Biochemist: Which surface does this minibinder cover? The target is an HNH endonuclease from Streptosporangiaceae, possibly just one domain, and the binder has 89 residues.

The target sequence is: MTVTHDGDAGVPGSLAKVLADVTAERMAQDALWGMQALPDGTGGEHRTAESDRARDETEAAARRGALTWRHVLVEEVLEALAESDPVRLRAELIQVAAVAVKWSQALDRRT

The starting binder is: SALDRISRLIDEAESPEELIRIARFVAAAYAGTGGGSDEFVPYDELRAGLSDQVFFVFAMKARRRMRELAFDDPAAFRELDDVFAPHFQ

In silico complex, binder last:
């Protein structure tokens, strides 16, 4: 067995389990909605200002020892919403997905 | 404060090399291995403020700035991540 750097957070298979759940939902969405063509709706100075405020709030929460998964997720979402370049937007959306997956794994550990 | 200045230096770094230098300074202060250097801010003041959560947020900020500076440069990202990775599980 090859040990790779993995996102299992000390629980074997926890990353794969969450990714399987995400895959199942994506397949269900396609079965229901099919292919969709929507504009991104991202970018602009208002979105950048929102992102900047979320960064400040996250840092302030950390300084008082009150950092939460909500702070991390909200910041990543607002970063994506501030991005107008499609290539960079895709990268930001992967970051959003990674935070949601990691949070889900944390919830799974709390049985 | 030292935390305010480091936060701003990360956000405003103008090159991957500058960002990595700032990141190394922060990581050394967090680990307690950089004593005697006040390159960017007073070391002791920074170290006193670097809780686990603040250090994590500074790592997040640095990764975000690297995406702005060097979006498609995997070597720069790897070098930055190598600075922080020993200090996380």
């Amino acid at each position: 067995m090859t040990v790779t750097h993995d996102g299992d957070a000390g629980v074997p298979g926890s990353l794969a389990k969450v990714l399987a759940d995400v895959t199942a939902e994506r397949m269900a969405q396609d079965a229901l909605w099919g292919m969709q063509a929507l504009p991104d709706g991202t970018g602009g100075e208002h979105r950048t200002a929102e992102s900047d405020r979320a960064r400040d709030e996250t840092e302030a929460a950390a300084r008082r020892g009150a950092l939460t998964w909500r702070h991390v997720l909200v910041e990543e979402v607002l970063e994506a919403l501030a991005e107008s370049d499609p290539v960079r937007l895709r990268a930001e959306l992967i970051q959003v997905a990674a935070v949601a997956v990691k949070w889900s794994q944390a919830l799974d550990r709390r049985t | 404060s030292a935390l305010d200045r480091i936060s701003r230096l990360i956000d405003e770094a103008e090159s991957p090399e500058e960002l990595i230098r700032i990141a190394r300074f922060v990581a050394a202060a967090y680990a307690g291995t950089g004593g005697g250097s006040d390159e960017f801010v007073p070391y002791d003041e920074l170290r006193a403020g670097l809780s686990d959560q603040v250090f994590f947020v500074f790592a997040m900020k640095a990764r975000r700035r690297m995406r702005e500076l060097a979006f498609d440069d995997p070597a720069a990202f790897r070098e930055l991540d190598d600075v922080f990775a020993p200090h996380f599980q």

Structural biologist: It covers a mostly helical surface where glutamates and arginines lie among nonpolar side chains, along with a short loop. The binder's fourth helix runs across it, joined by the first helix and a loop residue. All the structures and outcomes here are predictions, and real binding may differ.

Biochemist: What does the first step, Ser1Asp, do?

Structural biologist: It is predicted to be neutral. The binder's N-terminal serine only grazes target Arg63, whereas aspartate forms a salt bridge with it. A charge pair at a chain end may be too mobile to add much, and the edit is dropped.

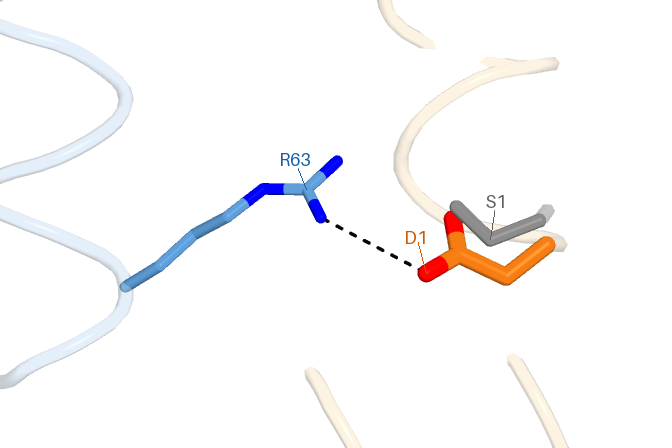
Ser1Asp is shown beside target Arg63, with the old side chain gray, the new one orange and target residues blue. Here and below, any dashes link polar atoms that lie close in one sampled model; only those that persist from model to model count as bonds in the text.

Biochemist: What about Phe58Arg/Arg67Asn in the fourth helix?

Structural biologist: The pair ranks lower. Binder Phe58 hardly reaches target Glu59, but binder Arg67 pairs with target Glu92, makes a backbone hydrogen bond with Arg88 and rests against Gln95. The variant cannot be placed reliably. Losing the long, positive arginine is a plausible cause, though neither edit is isolated.

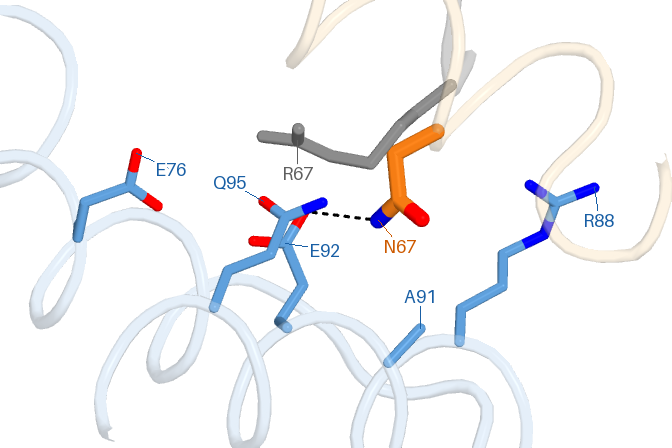
Arg67Asn is shown with target Glu76, Arg88, Glu92 and Gln95.

Biochemist: How does Gln53Leu fare?

Structural biologist: Predicted affinity falls sharply. This fourth-helix glutamine fits against target Ala62, Gly65 and Leu67, and hydrogen-bonds to the backbone of Ala66 and Leu67. Leucine has no side-chain amide to offer that loop, which may be why its binding geometry is uncertain.

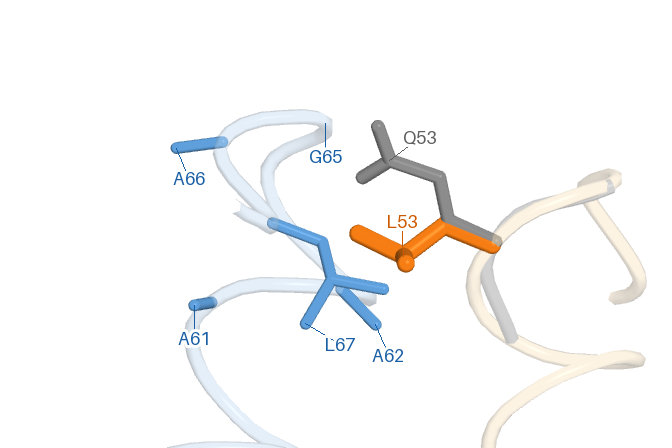
Gln53Leu is overlaid on the earlier design's pose, near target Ala62, Gly65, Ala66 and Leu67.

Biochemist: And next door, Val54Ala?

Structural biologist: It comes out behind in the prediction. Valine sits against target Ala62 and Arg63, while the alanine variant has no dependable pose. A lone methyl group probably covers too little of that patch.

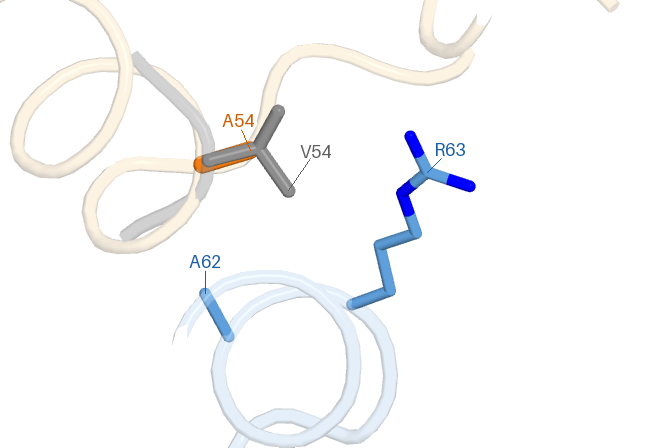
Val54Ala appears with target Ala62 and Arg63.

Biochemist: What happens with Ser7Phe in the first helix?

Structural biologist: Predicted affinity decreases. Serine hydrogen-bonds to target Glu59, and with phenylalanine the docking becomes uncertain. Trading a small hydroxyl for a bulky ring likely suits that carboxylate poorly.

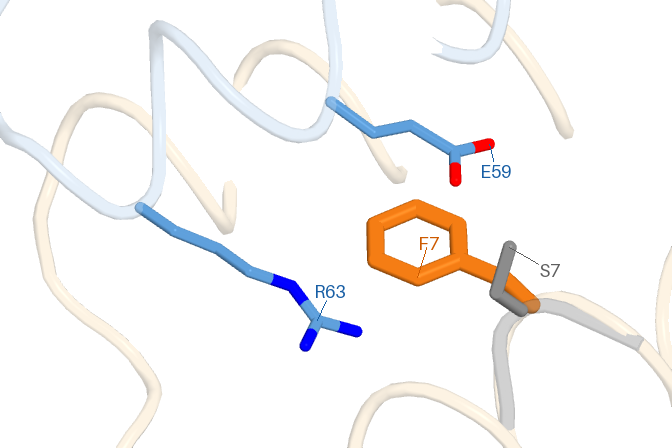
Ser7Phe is drawn beside target Glu59 and Arg63.

Biochemist: And Val57Leu/Arg67Asn?

Structural biologist: That ranks far lower, with no trustworthy placement. Binder Val57 nestles among target Glu59, Ala62 and Leu67, where leucine may be too large. Asparagine also cannot keep the arginine's salt bridge to target Glu92, so either edit could contribute.

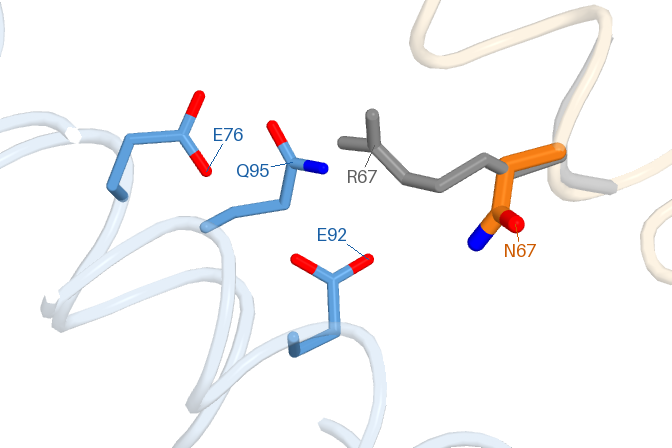
Arg67Asn is superimposed on the earlier design's pose, with target Glu76, Glu92 and Gln95.

Biochemist: What does Arg67Pro/Phe71Asp do?

Structural biologist: It is predicted to be strongly deleterious. Binder Phe71, in the loop after the fourth helix, lies against target Val87, Arg88 and Ala91. Aspartate replaces that ring with a charge, while proline removes the arginine side chain and may distort the helix. The pose is unresolved, so these remain inferences.

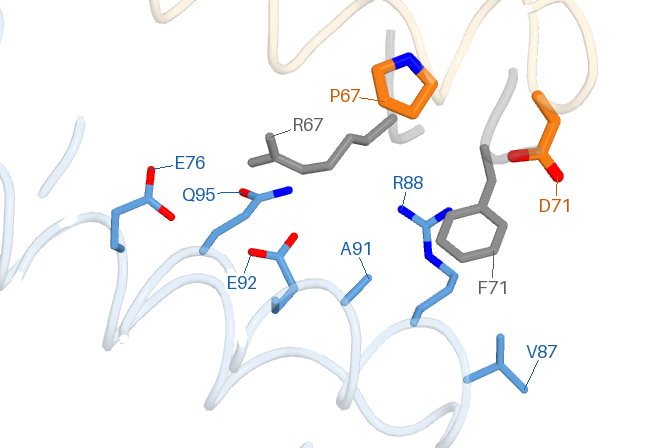
Arg67Pro/Phe71Asp is shown with target Val87, Arg88, Ala91, Glu92 and Gln95.

Biochemist: How about Arg64Tyr in the fourth helix?

Structural biologist: Predicted affinity holds about steady. The arginine forms salt bridges with target Glu75 and Glu79, but also sits near the positive Arg55. Tyrosine keeps the packing against target Arg55 and Glu79, so lost attraction and relieved repulsion may cancel.

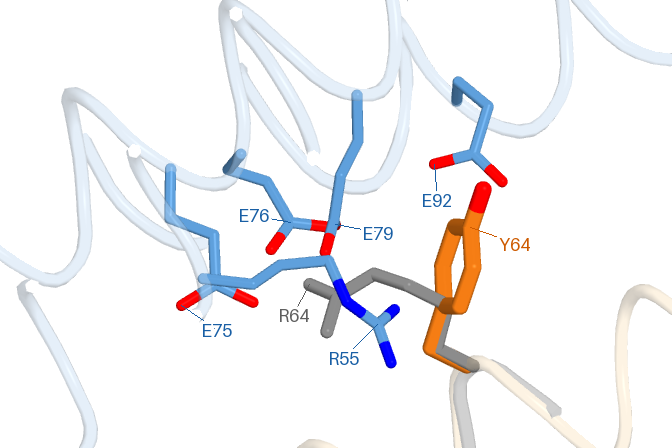
Arg64Tyr appears among target Arg55, Glu75 and Glu79.

Biochemist: And Arg64His?

Structural biologist: It ranks about the same. Histidine touches and hydrogen-bonds to target Glu79, and binder Arg67 gains a hydrogen bond to target Gln95. The salt bridges at position 64 seem replaceable, and the starting design remains the current lead.

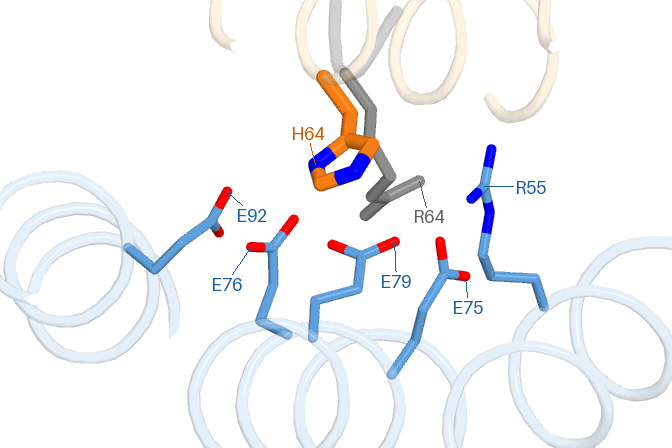
Arg64His is drawn with target Arg55, Glu75 and Glu79.

Biochemist: What about Met60Arg, one helical turn away?

Structural biologist: Predicted affinity rises, and this becomes the current lead. Methionine leans on target Val72, whereas arginine forms salt bridges with target Glu75 and Glu76. Binder Arg67 also gains the hydrogen bond to target Gln95. Complementing that acidic patch appears to be worth more than the nonpolar contact.

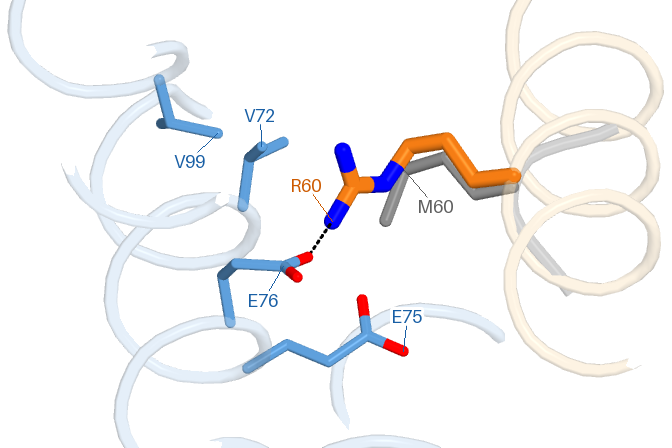
Met60Arg is shown with target Val72, Glu75 and Glu76.

Biochemist: On that background, what does Val57Lys do?

Structural biologist: It comes out far behind in the prediction. Lysine reaches target Glu75 for a salt bridge and lies along Thr58 and Glu59, but gives up valine's contacts with Ala62 and Leu67. Binder Arg64 loses its own bridge to target Glu75, and binder Arg67 its hydrogen bond to target Gln95. Lysine seems to sacrifice snug packing just to compete for an occupied partner.

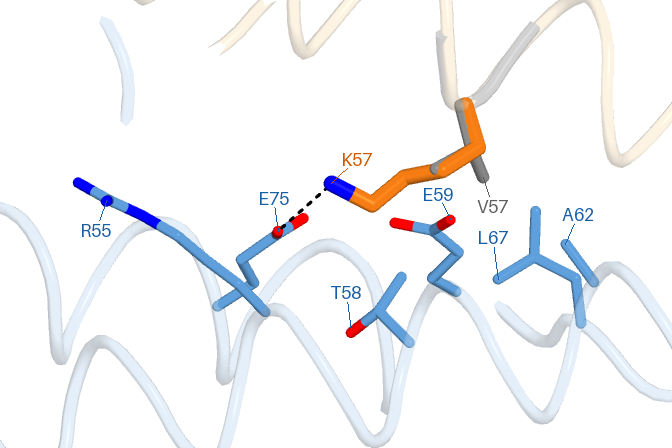
Val57Lys appears with target Thr58, Glu59, Ala62, Leu67 and Glu75.

Biochemist: And Arg60Glu?

Structural biologist: That ranks lower. The bridges to target Glu75 and Glu76 disappear, as does the hydrogen bond from binder Arg67 to target Gln95. The new carboxylate sits near target Glu76, where it is presumably repelled.

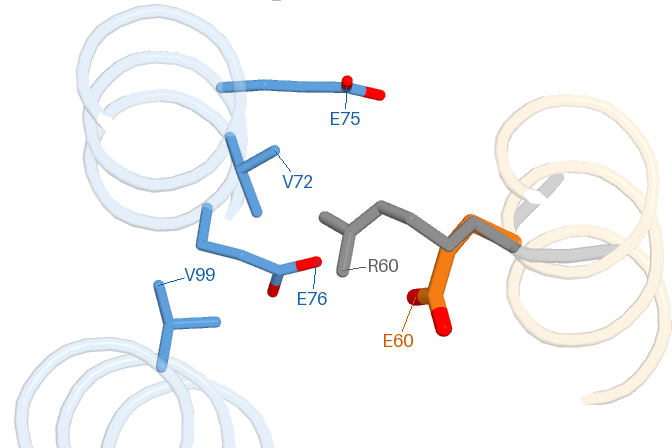
Arg60Glu is drawn beside target Val72, Glu75 and Glu76.

Biochemist: How does Ser1Asp behave on the current lead?

Structural biologist: Predicted affinity is essentially unchanged, so serine stays. Aspartate again turns a glancing contact with target Arg63 into a salt bridge. However, binder Lys61 loses its bridge to target Glu59, and binder Asp4 now lies near that same acid, possibly offsetting any gain.

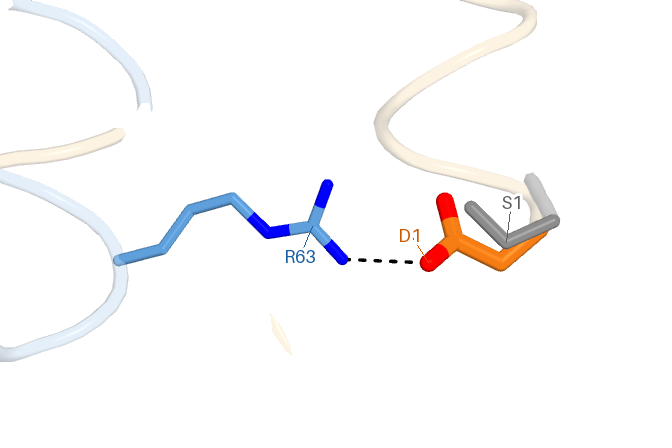
Ser1Asp is shown next to target Arg63.

Biochemist: What about Phe77Gln in the fifth helix?

Structural biologist: It ranks higher and is carried forward. Neither side chain makes a lasting contact with the target, and binder Arg67 loses its hydrogen bond to target Gln95. The contacts do not explain this gain.

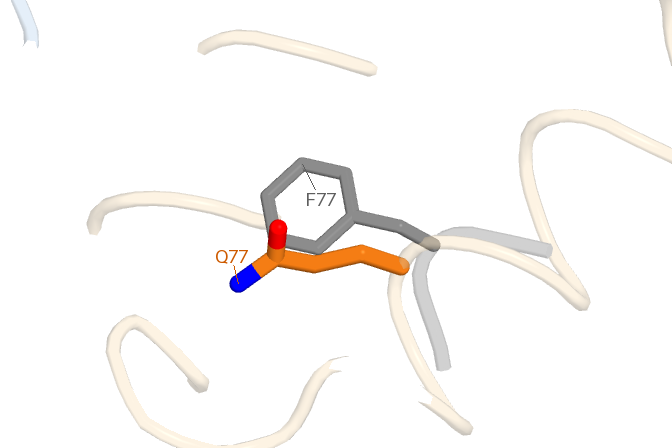
Phe77Gln is shown with no target residue near enough to draw.

Biochemist: And the step with Arg60Val/Phe71Tyr?

Structural biologist: Predicted affinity decreases greatly. Valine loses the bridges to target Glu75 and Glu76 and finds no stable replacement. Tyrosine still meets target Arg88 but no longer Val87 or Ala91, although binder Glu68 gains a backbone hydrogen bond with target Arg88. Both edited sites lose contacts, so the cost cannot be assigned to just one.

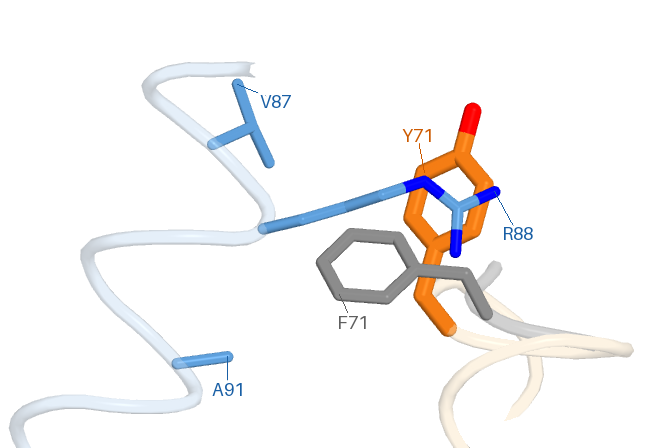
Phe71Tyr appears with target Val87, Arg88 and Ala91.

Biochemist: What does Arg64Lys do?

Structural biologist: It is predicted to be neutral, and arginine stays. Lysine keeps the bridges to target Glu75 and Glu79, adds Glu76, and neither approaches nor packs against Arg55. The charge pairing looks tidier, but this position seems tolerant of quite different side chains.

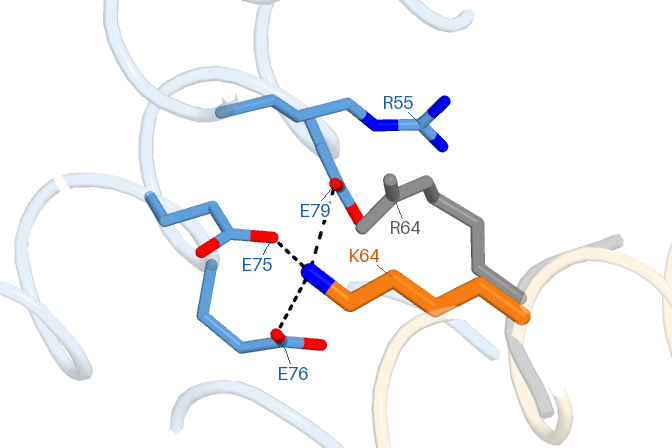
Arg64Lys is drawn with target Arg55, Glu75, Glu76 and Glu79.

Biochemist: How about Asp4Trp in the first helix?

Structural biologist: Predicted affinity falls. Aspartate forms a salt bridge with target Arg63, which tryptophan merely brushes. Charge appears more useful here than a large aromatic surface.

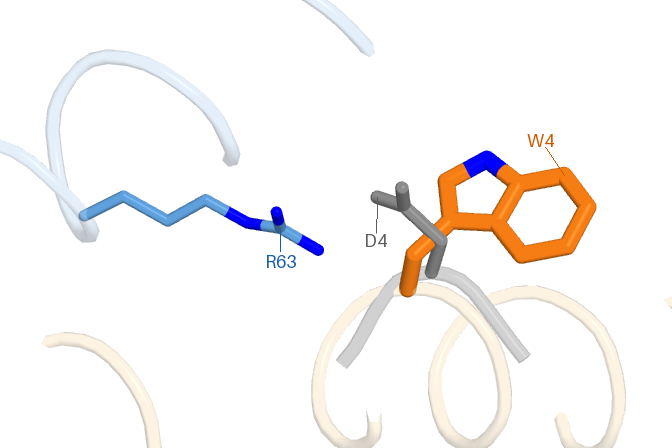
Asp4Trp is shown beside target Arg63.

Biochemist: And Ala59Ser/Asp81Asn?

Structural biologist: The pair comes out ahead in the prediction and joins the current lead. These binder positions, in the fourth and fifth helices, have no persistent target contact before or after. One edit adds a hydroxyl and the other removes a negative charge, but the contacts offer no explanation, and neither can take the credit alone.

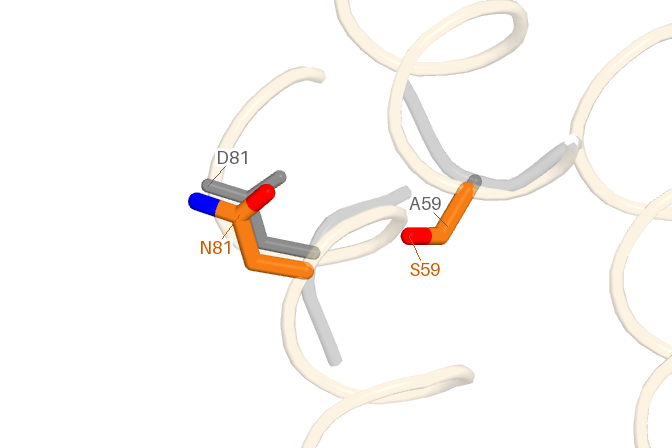
Ala59Ser/Asp81Asn is shown with no target residue close enough to include.

Biochemist: What happens with Leu3Tyr in the first helix?

Structural biologist: It ranks lower, so leucine stays. Leucine rests on target Arg63, and tyrosine keeps that contact while adding packing and a hydrogen bond to target Glu59. Binder Lys61 now also presses against that glutamate, but binder Asp11 brings a negative charge near it, and binder Val57 loses contact with target Thr58. Accommodating the ring may cost more than its new contacts return.

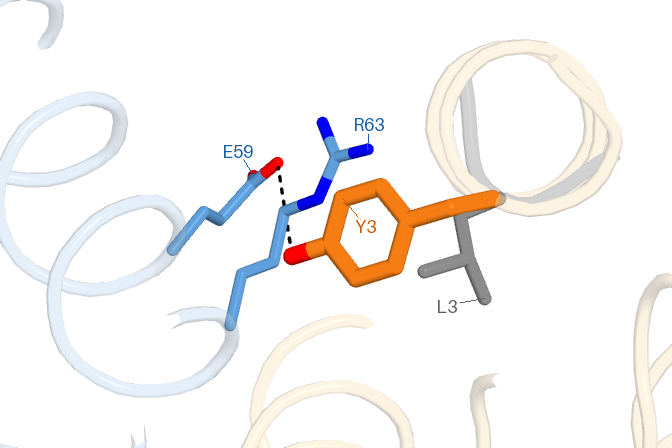
Leu3Tyr appears with target Glu59 and Arg63.

Biochemist: Which design is best overall?

Structural biologist: The one carrying Ala59Ser/Met60Arg/Phe77Gln/Asp81Asn. It ranks far higher than the start, and its interface is predicted with confidence.

Its sequence is: SALDRISRLIDEAESPEELIRIARFVAAAYAGTGGGSDEFVPYDELRAGLSDQVFFVFSRKARRRMRELAFDDPAAQRELNDVFAPHFQ

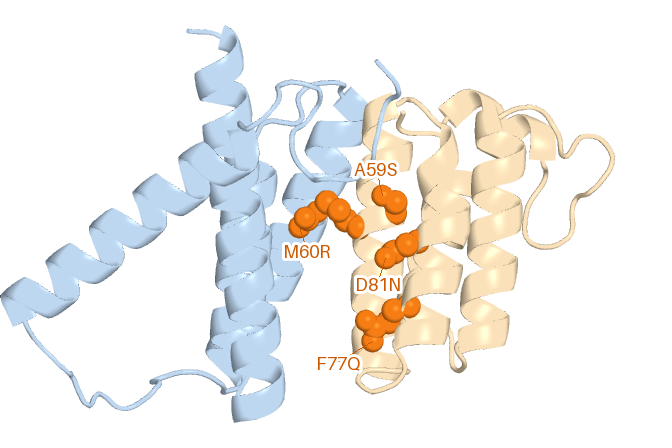
The whole final complex is shown with the target pale blue, the binder pale orange and side chains that differ from the start as orange spheres.

Biochemist: So what does this target want from a binder?

Structural biologist: Around the target's stretch from Glu59 to Leu67, the predictions favor compact nonpolar side chains, binder Val54 and Val57, with Gln53 supplying an amide for the loop backbone. In the binder's first helix, they favor Leu3 and a negative Asp4 against target Arg63, and a small, polar Ser7 by target Glu59. The target's Glu75 and Glu76 are best met by arginine at binder position 60, while position 64 accepts several chemistries.

Binder Arg67 near target Glu92 and binder Phe71 on target Val87 and Ala91 look worth keeping, though that evidence comes only from paired edits. Changes away from the interface can help too. The predictions argue against larger rings at binder positions 3, 4 and 7, losing the amide at 53, shrinking 54, lysine at 57 and an acid at 60. An added salt bridge or hydrogen bond has to be weighed against the contacts it displaces.